Researcher: The target is a DUF6434 domain-containing protein from Bacillaceae: MRPALTKDIHVQTFKDYYWLKEELQLFCKQNGIRTSGSKLELTDRIETFLRTGEVKKPIRKRSGTKKAKTKDELSLDTVITENHRCSQHVRAFFKTFIPNFHFSTYIQNYFKENVGNTYHDVVQAWYEEGE

The starting minibinder is: GASIDAYFSKNGYATISVDVRGASEKESRRIRDYLITWYRGAPVPSRLRISGDLLEFTFVEDEDFNADMIVEDIMHYGDNIDIRVR

The two are predicted to dock like this:
Amino acid sequence: MRPALTKDIHVQTFKDYYWLKEELQLFCKQNGIRTSGSKLELTDRIETFLRTGEVKKPIRKRSGTKKAKTKDELSLDTVITENHRCSQHVRAFFKTFIPNFHFSTYIQNYFKENVGNTYHDVVQAWYEEGE
Amino acid sequence: GASIDAYFSKNGYATISVDVRGASEKESRRIRDYLITWYRGAPVPSRLRISGDLLEFTFVEDEDFNADMIVEDIMHYGDNIDIRVR
Repeated sequence: MRPALTKDIHVQTFKDYYWLKEELQLFCKQNGIRTSGSKLELTDRIETFLRTGEVKKPIRKRSGTKKAKTKDELSLDTVITENHRCSQHVRAFFKTFIPNFHFSTYIQNYFKENVGNTYHDVVQAWYEEGE
Repeated sequence: GASIDAYFSKNGYATISVDVRGASEKESRRIRDYLITWYRGAPVPSRLRISGDLLEFTFVEDEDFNADMIVEDIMHYGDNIDIRVR
């Protein structure tokens, strides 16, 4: 059983468990720690915070996080293609409509079997399946 | 419940090792079906090894296809899943 990720967690316990990037980002936000960067960078900041109680100042520069428009824009009108990937980009889109969205076996097969359908159809299929 | 051990290599490989011995029959079936389906559709080089109740999925991570994808999905199939980094 994984413990709660709170500021009271022992550093070694934090290191021993697997945390999603989204969970690390939420912890950082709640504790005034910078939320940008890789999972490794987030993990390092949290370890420092847990060991010292100090919020590590951002490492300046290095990251040009200005690449806002490198991803394809997704919408409910987006059409399922043969090149579809059940990716983090696609997951983020569906989470805006389905808070507990996950790539269930049903949804993975839906994408494979319904090339030509829209992302709107995927949302409808999710709720009709009762996932 | 089920337990997950995650391993990461310096070459960009991740291994998600799932032990379903502590899972209910329903949870075990859903996790097995999920991993088999994921492996069949994996867009990156990958391997699935099944040894009884131990399932090991190894794959090359990229920015959009990483261990979080799999771990997050499996967390939907059971309560109190133990998920460790090794």

Modeller: All structures and outcomes here are computed predictions, untested by experiment.

Researcher: The binder's Asp68 hydrogen-bonds to the target's Tyr18 and Lys21 backbone, touches Leu20 and forms a salt bridge with Lys39. How does D68V compare with the starting design, our first reference?

Modeller: It is predicted to bind far more weakly, with no reliable placement on the target. Valine has neither charge nor side-chain hydrogen bonds, so that polar network probably collapses.

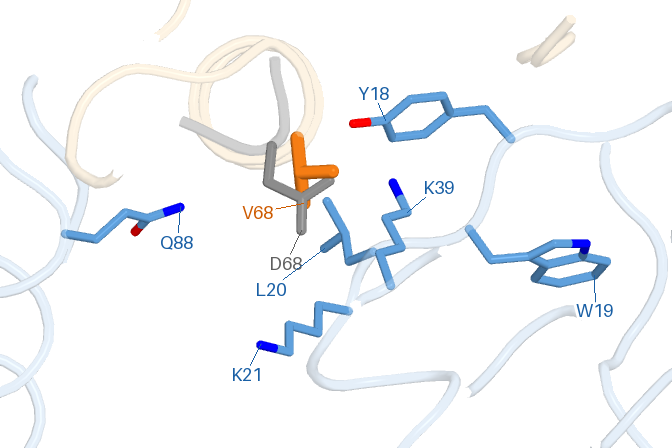
D68V overlaid on the reference pose, with the old side chain gray, the new one orange and target residues, including Tyr18, Lys21 and Lys39, blue. Throughout, dashed lines are the polar contacts of just the one model drawn; the text follows the consensus of the predictions, so the two can differ.

Researcher: His76, in the binder's second helix, rests against the target's Asn100 and His102. Is H76S a better binder?

Modeller: No, the predictions put them on par. Serine keeps only the His102 contact, while binder Asp68 settles against target Tyr18. The ring seems dispensable, and the reference stays.

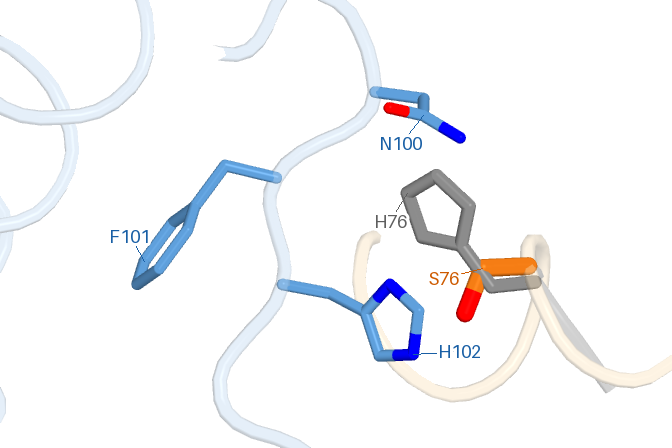
H76S beside target Asn100, Phe101 and His102.

Researcher: Binder Ile81 grazes the target's Arg2, and Asp82 grazes Met1 and Tyr17. Should we expect improvement from I81L with D82N?

Modeller: No, expect a steep decline. Leu81 remains marginal, Asn82 hydrogen-bonds to the target's Met1 backbone, and binder Asp73 stops pressing against target Phe103. These small shifts hardly explain the drop, and neither mutation can be blamed alone.

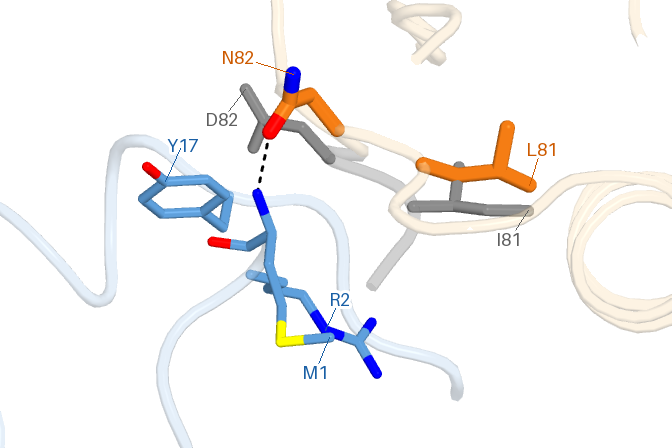
I81L and D82N near target Met1, Arg2 and Tyr17.

Researcher: Binder Arg40 just reaches target Lys112, and Ala67 sits against target Tyr18. What affinity change is expected from R40K plus A67Q?

Modeller: A large predicted decrease, with no convincing complex. Glutamine may be too big for alanine's place beside the tyrosine, though the lysine could also contribute.

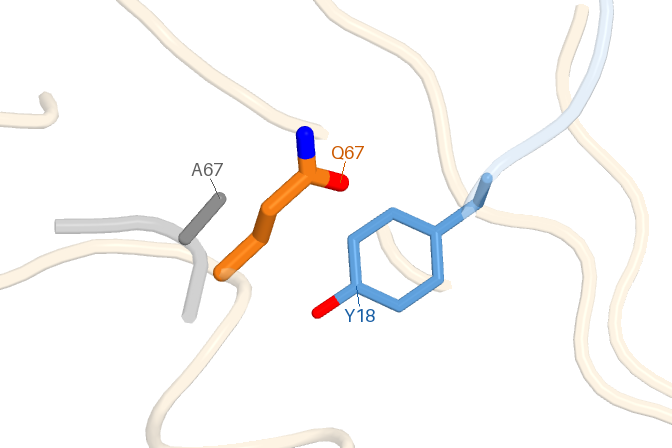
A67Q beside target Tyr18.

Researcher: Binder Asn80 touches the target's Met1, while Ile83 lies against Tyr18 and pairs with its backbone. Would N80I with I83Y bind any differently?

Modeller: Yes, much more weakly in the prediction, which leaves the pose uncertain. A bulky ring at 83 might disturb the backbone pairing, or isoleucine might strain the loop at 80.

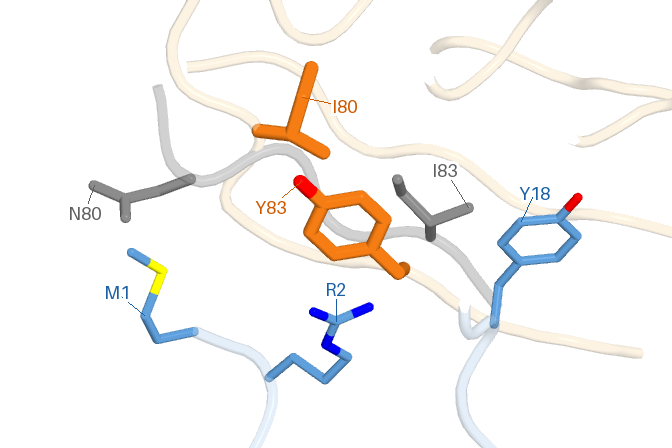
N80I and I83Y with target Met1, Arg2 and Tyr18.

Researcher: Pro43, in a binder loop, leans on target Arg85. Would P43V be worth keeping?

Modeller: No, predicted binding declines. Valine still meets Arg85, so the contacts offer no explanation. It may give up proline's rigidity without adding anything in return.

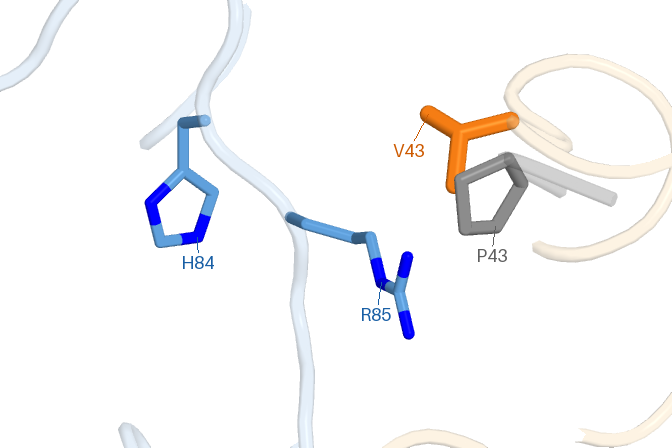
P43V next to target His84 and Arg85.

Researcher: Binder Asp82, on the strand that pairs with the target, only brushes target Met1 and Tyr17. How does D82P compare with the reference?

Modeller: It is predicted to bind more weakly. Proline makes no lasting target contact, although binder Asp68 gains one with target Tyr18. Lacking a backbone NH, proline may distort this strand.

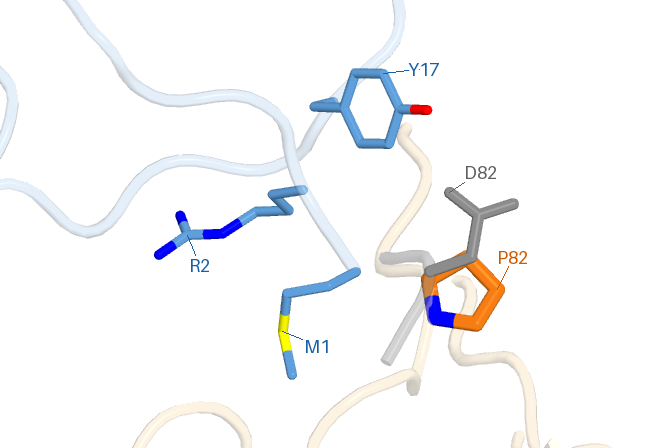
D82P near target Met1, Arg2 and Tyr17.

Researcher: Trp38, in the binder's first helix, fits against target Cys86, Phe103 and Gln108. Is W38M the better binder?

Modeller: Yes, according to the prediction, and it becomes the reference. Methionine keeps Cys86 and Gln108, and its backbone hydrogen-bonds to the latter. Binder Tyr34 takes up contact with target Phe103, and binder Met69 nestles against target Cys86 and Arg91. A slimmer, flexible side chain probably lets its neighbours settle closer.

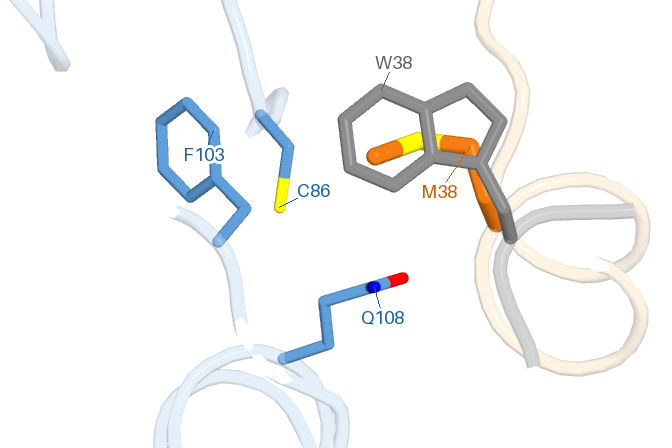
W38M among target Cys86, Phe103 and Gln108.

Researcher: Binder His76 contacts target Asn100 and His102, and binder Asn80 contacts target Met1. Should H76V with N80T improve things?

Modeller: No, expect a sharp decline, with no dependable binding arrangement. Valine branches close to the backbone, which suits helices poorly, but its effect cannot be separated from the loop mutation's.

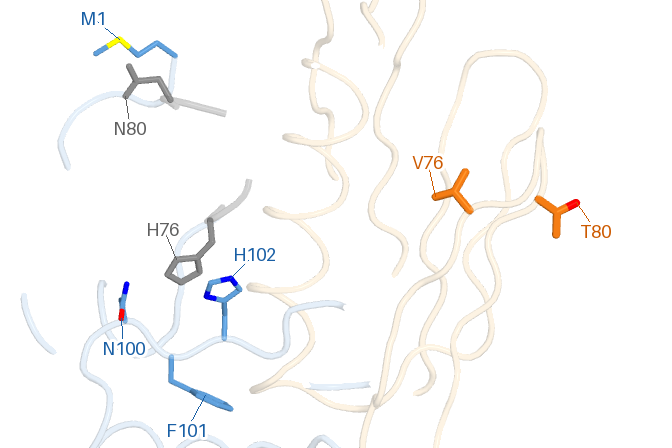
H76V and N80T overlaid on the reference pose, with target Met1, Asn100 and His102.

Researcher: Binder Asn66 hydrogen-bonds to target Gln88, and Asp82 skims target Met1, Arg2 and Tyr17. What is the expected affinity change for N66G with D82E?

Modeller: A large computed decrease, and the binder's position becomes doubtful. Glycine removes the side-chain amide and may loosen the loop before the second helix. The longer acid at 82 could also matter.

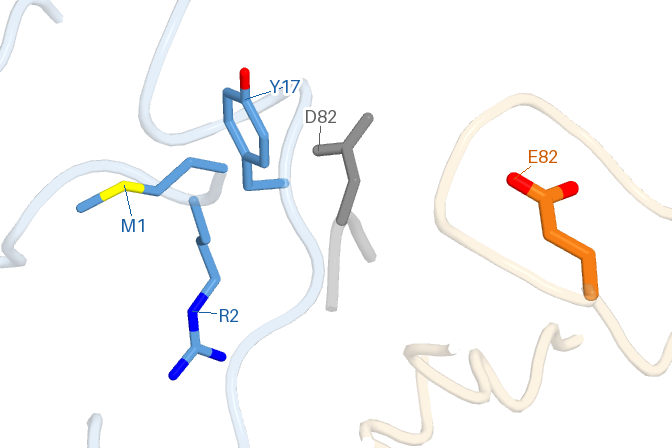
D82E overlaid on the reference pose, near target Met1, Arg2 and Tyr17.

Researcher: Binder Asp68 ties together the target's Tyr18, Leu20, Lys21 and Lys39. Would D68S bind any differently?

Modeller: Yes, it is predicted to bind far more weakly, without a trustworthy pose. Serine can hydrogen-bond but is shorter and uncharged, so polarity alone seems insufficient.

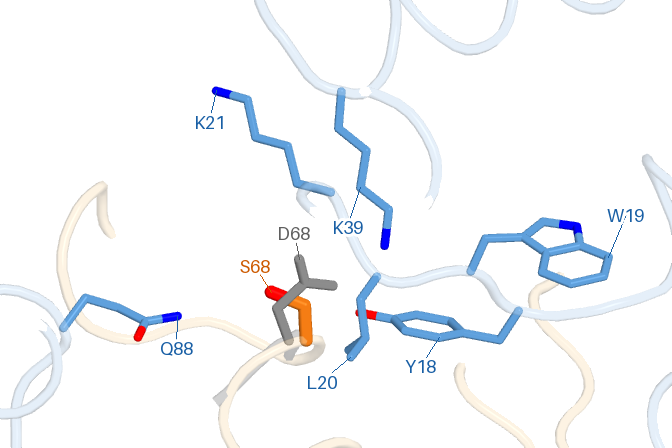
D68S overlaid on the reference pose, with target Tyr18, Leu20, Lys21 and Lys39.

Researcher: Binder Tyr13 has no consistent target contact, and Pro43 rests on target Arg85. Would Y13N with P43R be worth keeping?

Modeller: Yes, predicted binding improves, and both mutations enter the reference. Asn13 stays off the interface. Arg43 hydrogen-bonds to the backbone of target Glu82 and His84 and lies along Asn83 and Arg85. Binder Asp82 gains target Met1, while binder Met69 and Asp73 ease away from target Arg91 and His102, respectively. Arginine's reach toward backbone carbonyls is a plausible cause, but neither mutation appears alone.

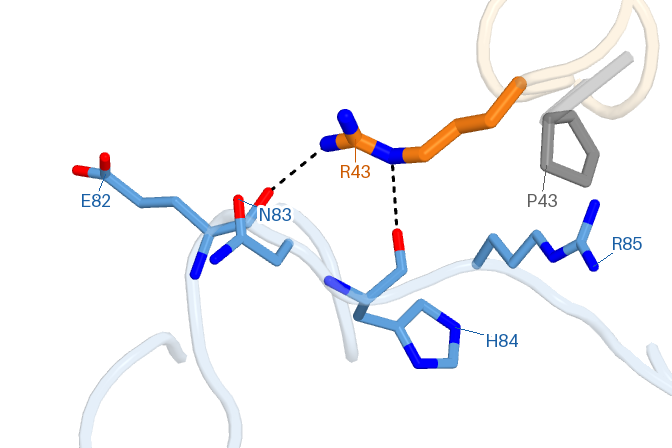
P43R along target Glu82, Asn83, His84 and Arg85.

Researcher: Binder Asp68 still bonds with target Tyr18, Lys21 and Lys39. How does D68Y compare with the reference?

Modeller: Its modelled binding is far weaker, and no credible complex emerges. Tyrosine is bulky and neutral. Like the valine and serine mutants, it suggests the site needs a compact, negatively charged side chain.

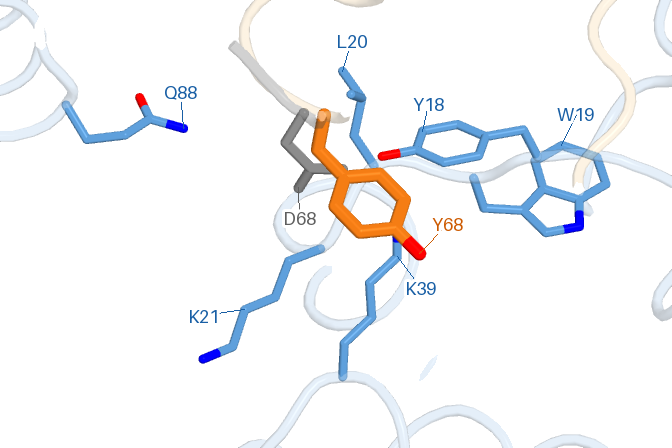
D68Y overlaid on the reference pose, with target Tyr18, Leu20, Lys21 and Lys39.

Researcher: Binder Ala67 and Val85 both touch target Tyr18, and Val85 pairs with the backbone of target Asp16. Is A67E with V85I a better binder?

Modeller: No, it is predicted to be much poorer. Glu67 only grazes Tyr18, and Ile85 loses the backbone pairing, merely brushing target Lys15 through Tyr18. Both side chains are larger, so either may push the binder off this stretch.

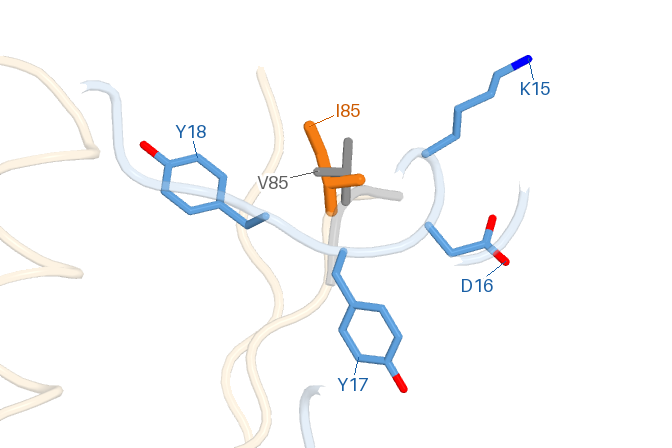
V85I beside target Lys15, Asp16, Tyr17 and Tyr18.

Researcher: Binder Thr37 touches target Thr105 and Gln108, and its backbone bonds to Lys112. Binder Met38 contacts target Cys86 and Gln108. Should we expect improvement from T37S with M38W?

Modeller: No, expect a decline. Ser37 has only a hydrogen bond to Gln108, while Trp38 regains target Phe103. Binder Asp64 gains a salt bridge with target Arg85 and binder Asp73 regains target His102, but binder Met69 loses target Cys86. That fits tryptophan crowding its neighbours, although serine may share the blame.

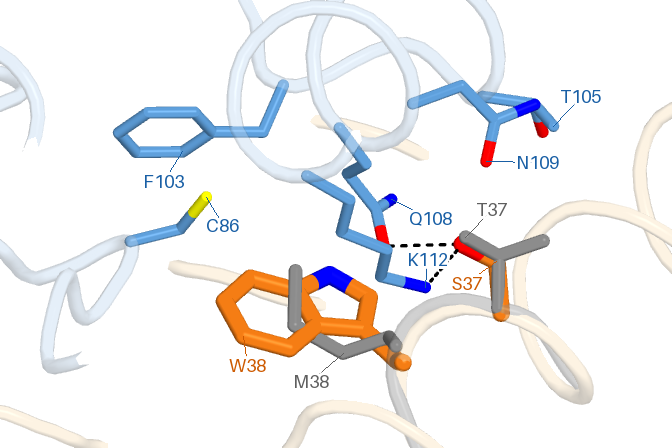
T37S and M38W with target Cys86, Phe103, Thr105, Gln108 and Lys112.

Researcher: Arg30, in the binder's first helix, makes only glancing contact with target Thr105. What affinity change is expected for R30Q?

Modeller: A predicted increase, making this mutant the reference. Glutamine is just as peripheral, though binder Met69 regains its close fit with target Arg91. The effect may be indirect, since the local contacts don't explain it.

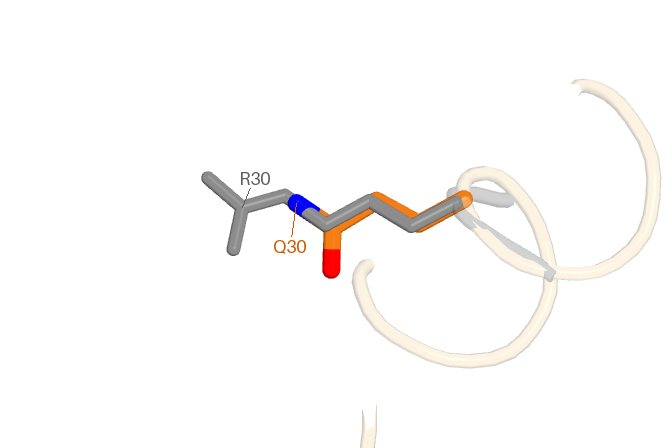
R30Q, with no target residue close enough to be drawn.

Researcher: Binder His76 still rests against target Asn100 and His102. Would H76T bind any differently?

Modeller: Yes, more weakly, as modelled. Threonine keeps only His102. Binder Asp68 and Val85 gain contact with target Tyr18 and Tyr17, respectively, but binder Glu72 fits less closely against target Arg91. Serine also lost Asn100, without penalty, so the likelier trouble is threonine's valine-like branching within a helix.

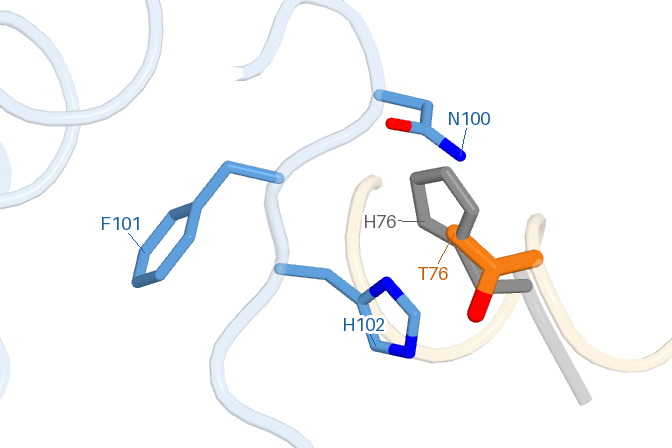
H76T beside target Asn100, Phe101 and His102.

Researcher: Binder Val18 makes no regular target contact, while Arg84 lies against target Tyr17 and hydrogen-bonds to it. Would V18I with R84K be worth keeping?

Modeller: No, predicted binding declines. Ile18 stays clear of the target, and Lys84 touches Tyr17 without the hydrogen bond. Binder Asp68, Asp73 and Val85 add contacts, but binder Met75 loses target Leu20. Arginine's flat, hydrogen-bonding tip may suit the tyrosine better, though isoleucine could also disturb the fold.

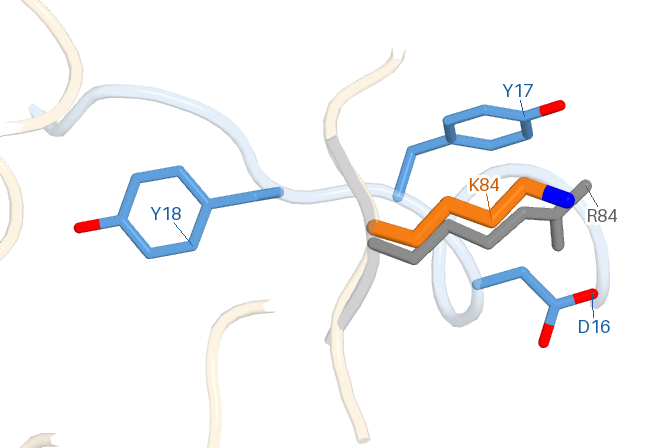
R84K beside target Asp16, Tyr17 and Tyr18.

Researcher: Which design comes out best overall?

Modeller: The one carrying Y13N, R30Q, W38M and P43R. It is predicted to bind far better than the starting design, with a confidently modelled interface: GASIDAYFSKNGNATISVDVRGASEKESRQIRDYLITMYRGARVPSRLRISGDLLEFTFVEDEDFNADMIVEDIMHYGDNIDIRVR

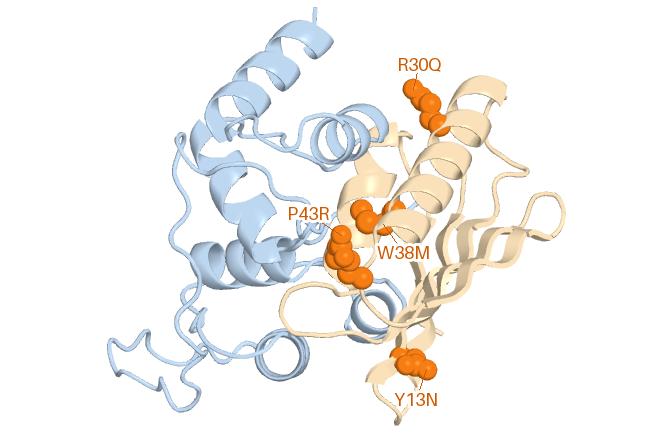
The final complex, with the target pale blue, the binder pale orange and side chains that differ from the start as orange spheres.

Researcher: What does this target want from a binder?

Modeller: The predictions favor a close fit around the target's Tyr18. Binder Ile83 and Val85 pair with the target backbone at Tyr18 and Asp16, while Ala6, Phe8, Ala67 and Val71 surround the ring. Every mutant enlarging binder position 67, 83 or 85 fares badly, though each carries a second mutation. Aspartate at 68, facing target Lys39, is the clearest requirement.

The binder's second helix also offers Met69 to the patch around target Cys86 and Phe103, and the acidic Glu72 and Asp73 to target Arg91, although these go unmutated. Flexible methionine is favored over tryptophan at binder position 38, and glutamine over arginine at 30. With less certainty, the predictions favor a long hydrogen-bond donor at 43, threonine at 37, asparagine at 66 and arginine at 84.

Position 76 accepts histidine or serine. The predictions argue against side chains branched near the backbone there, valine at 43, proline at 82 and loss of the charge at 68.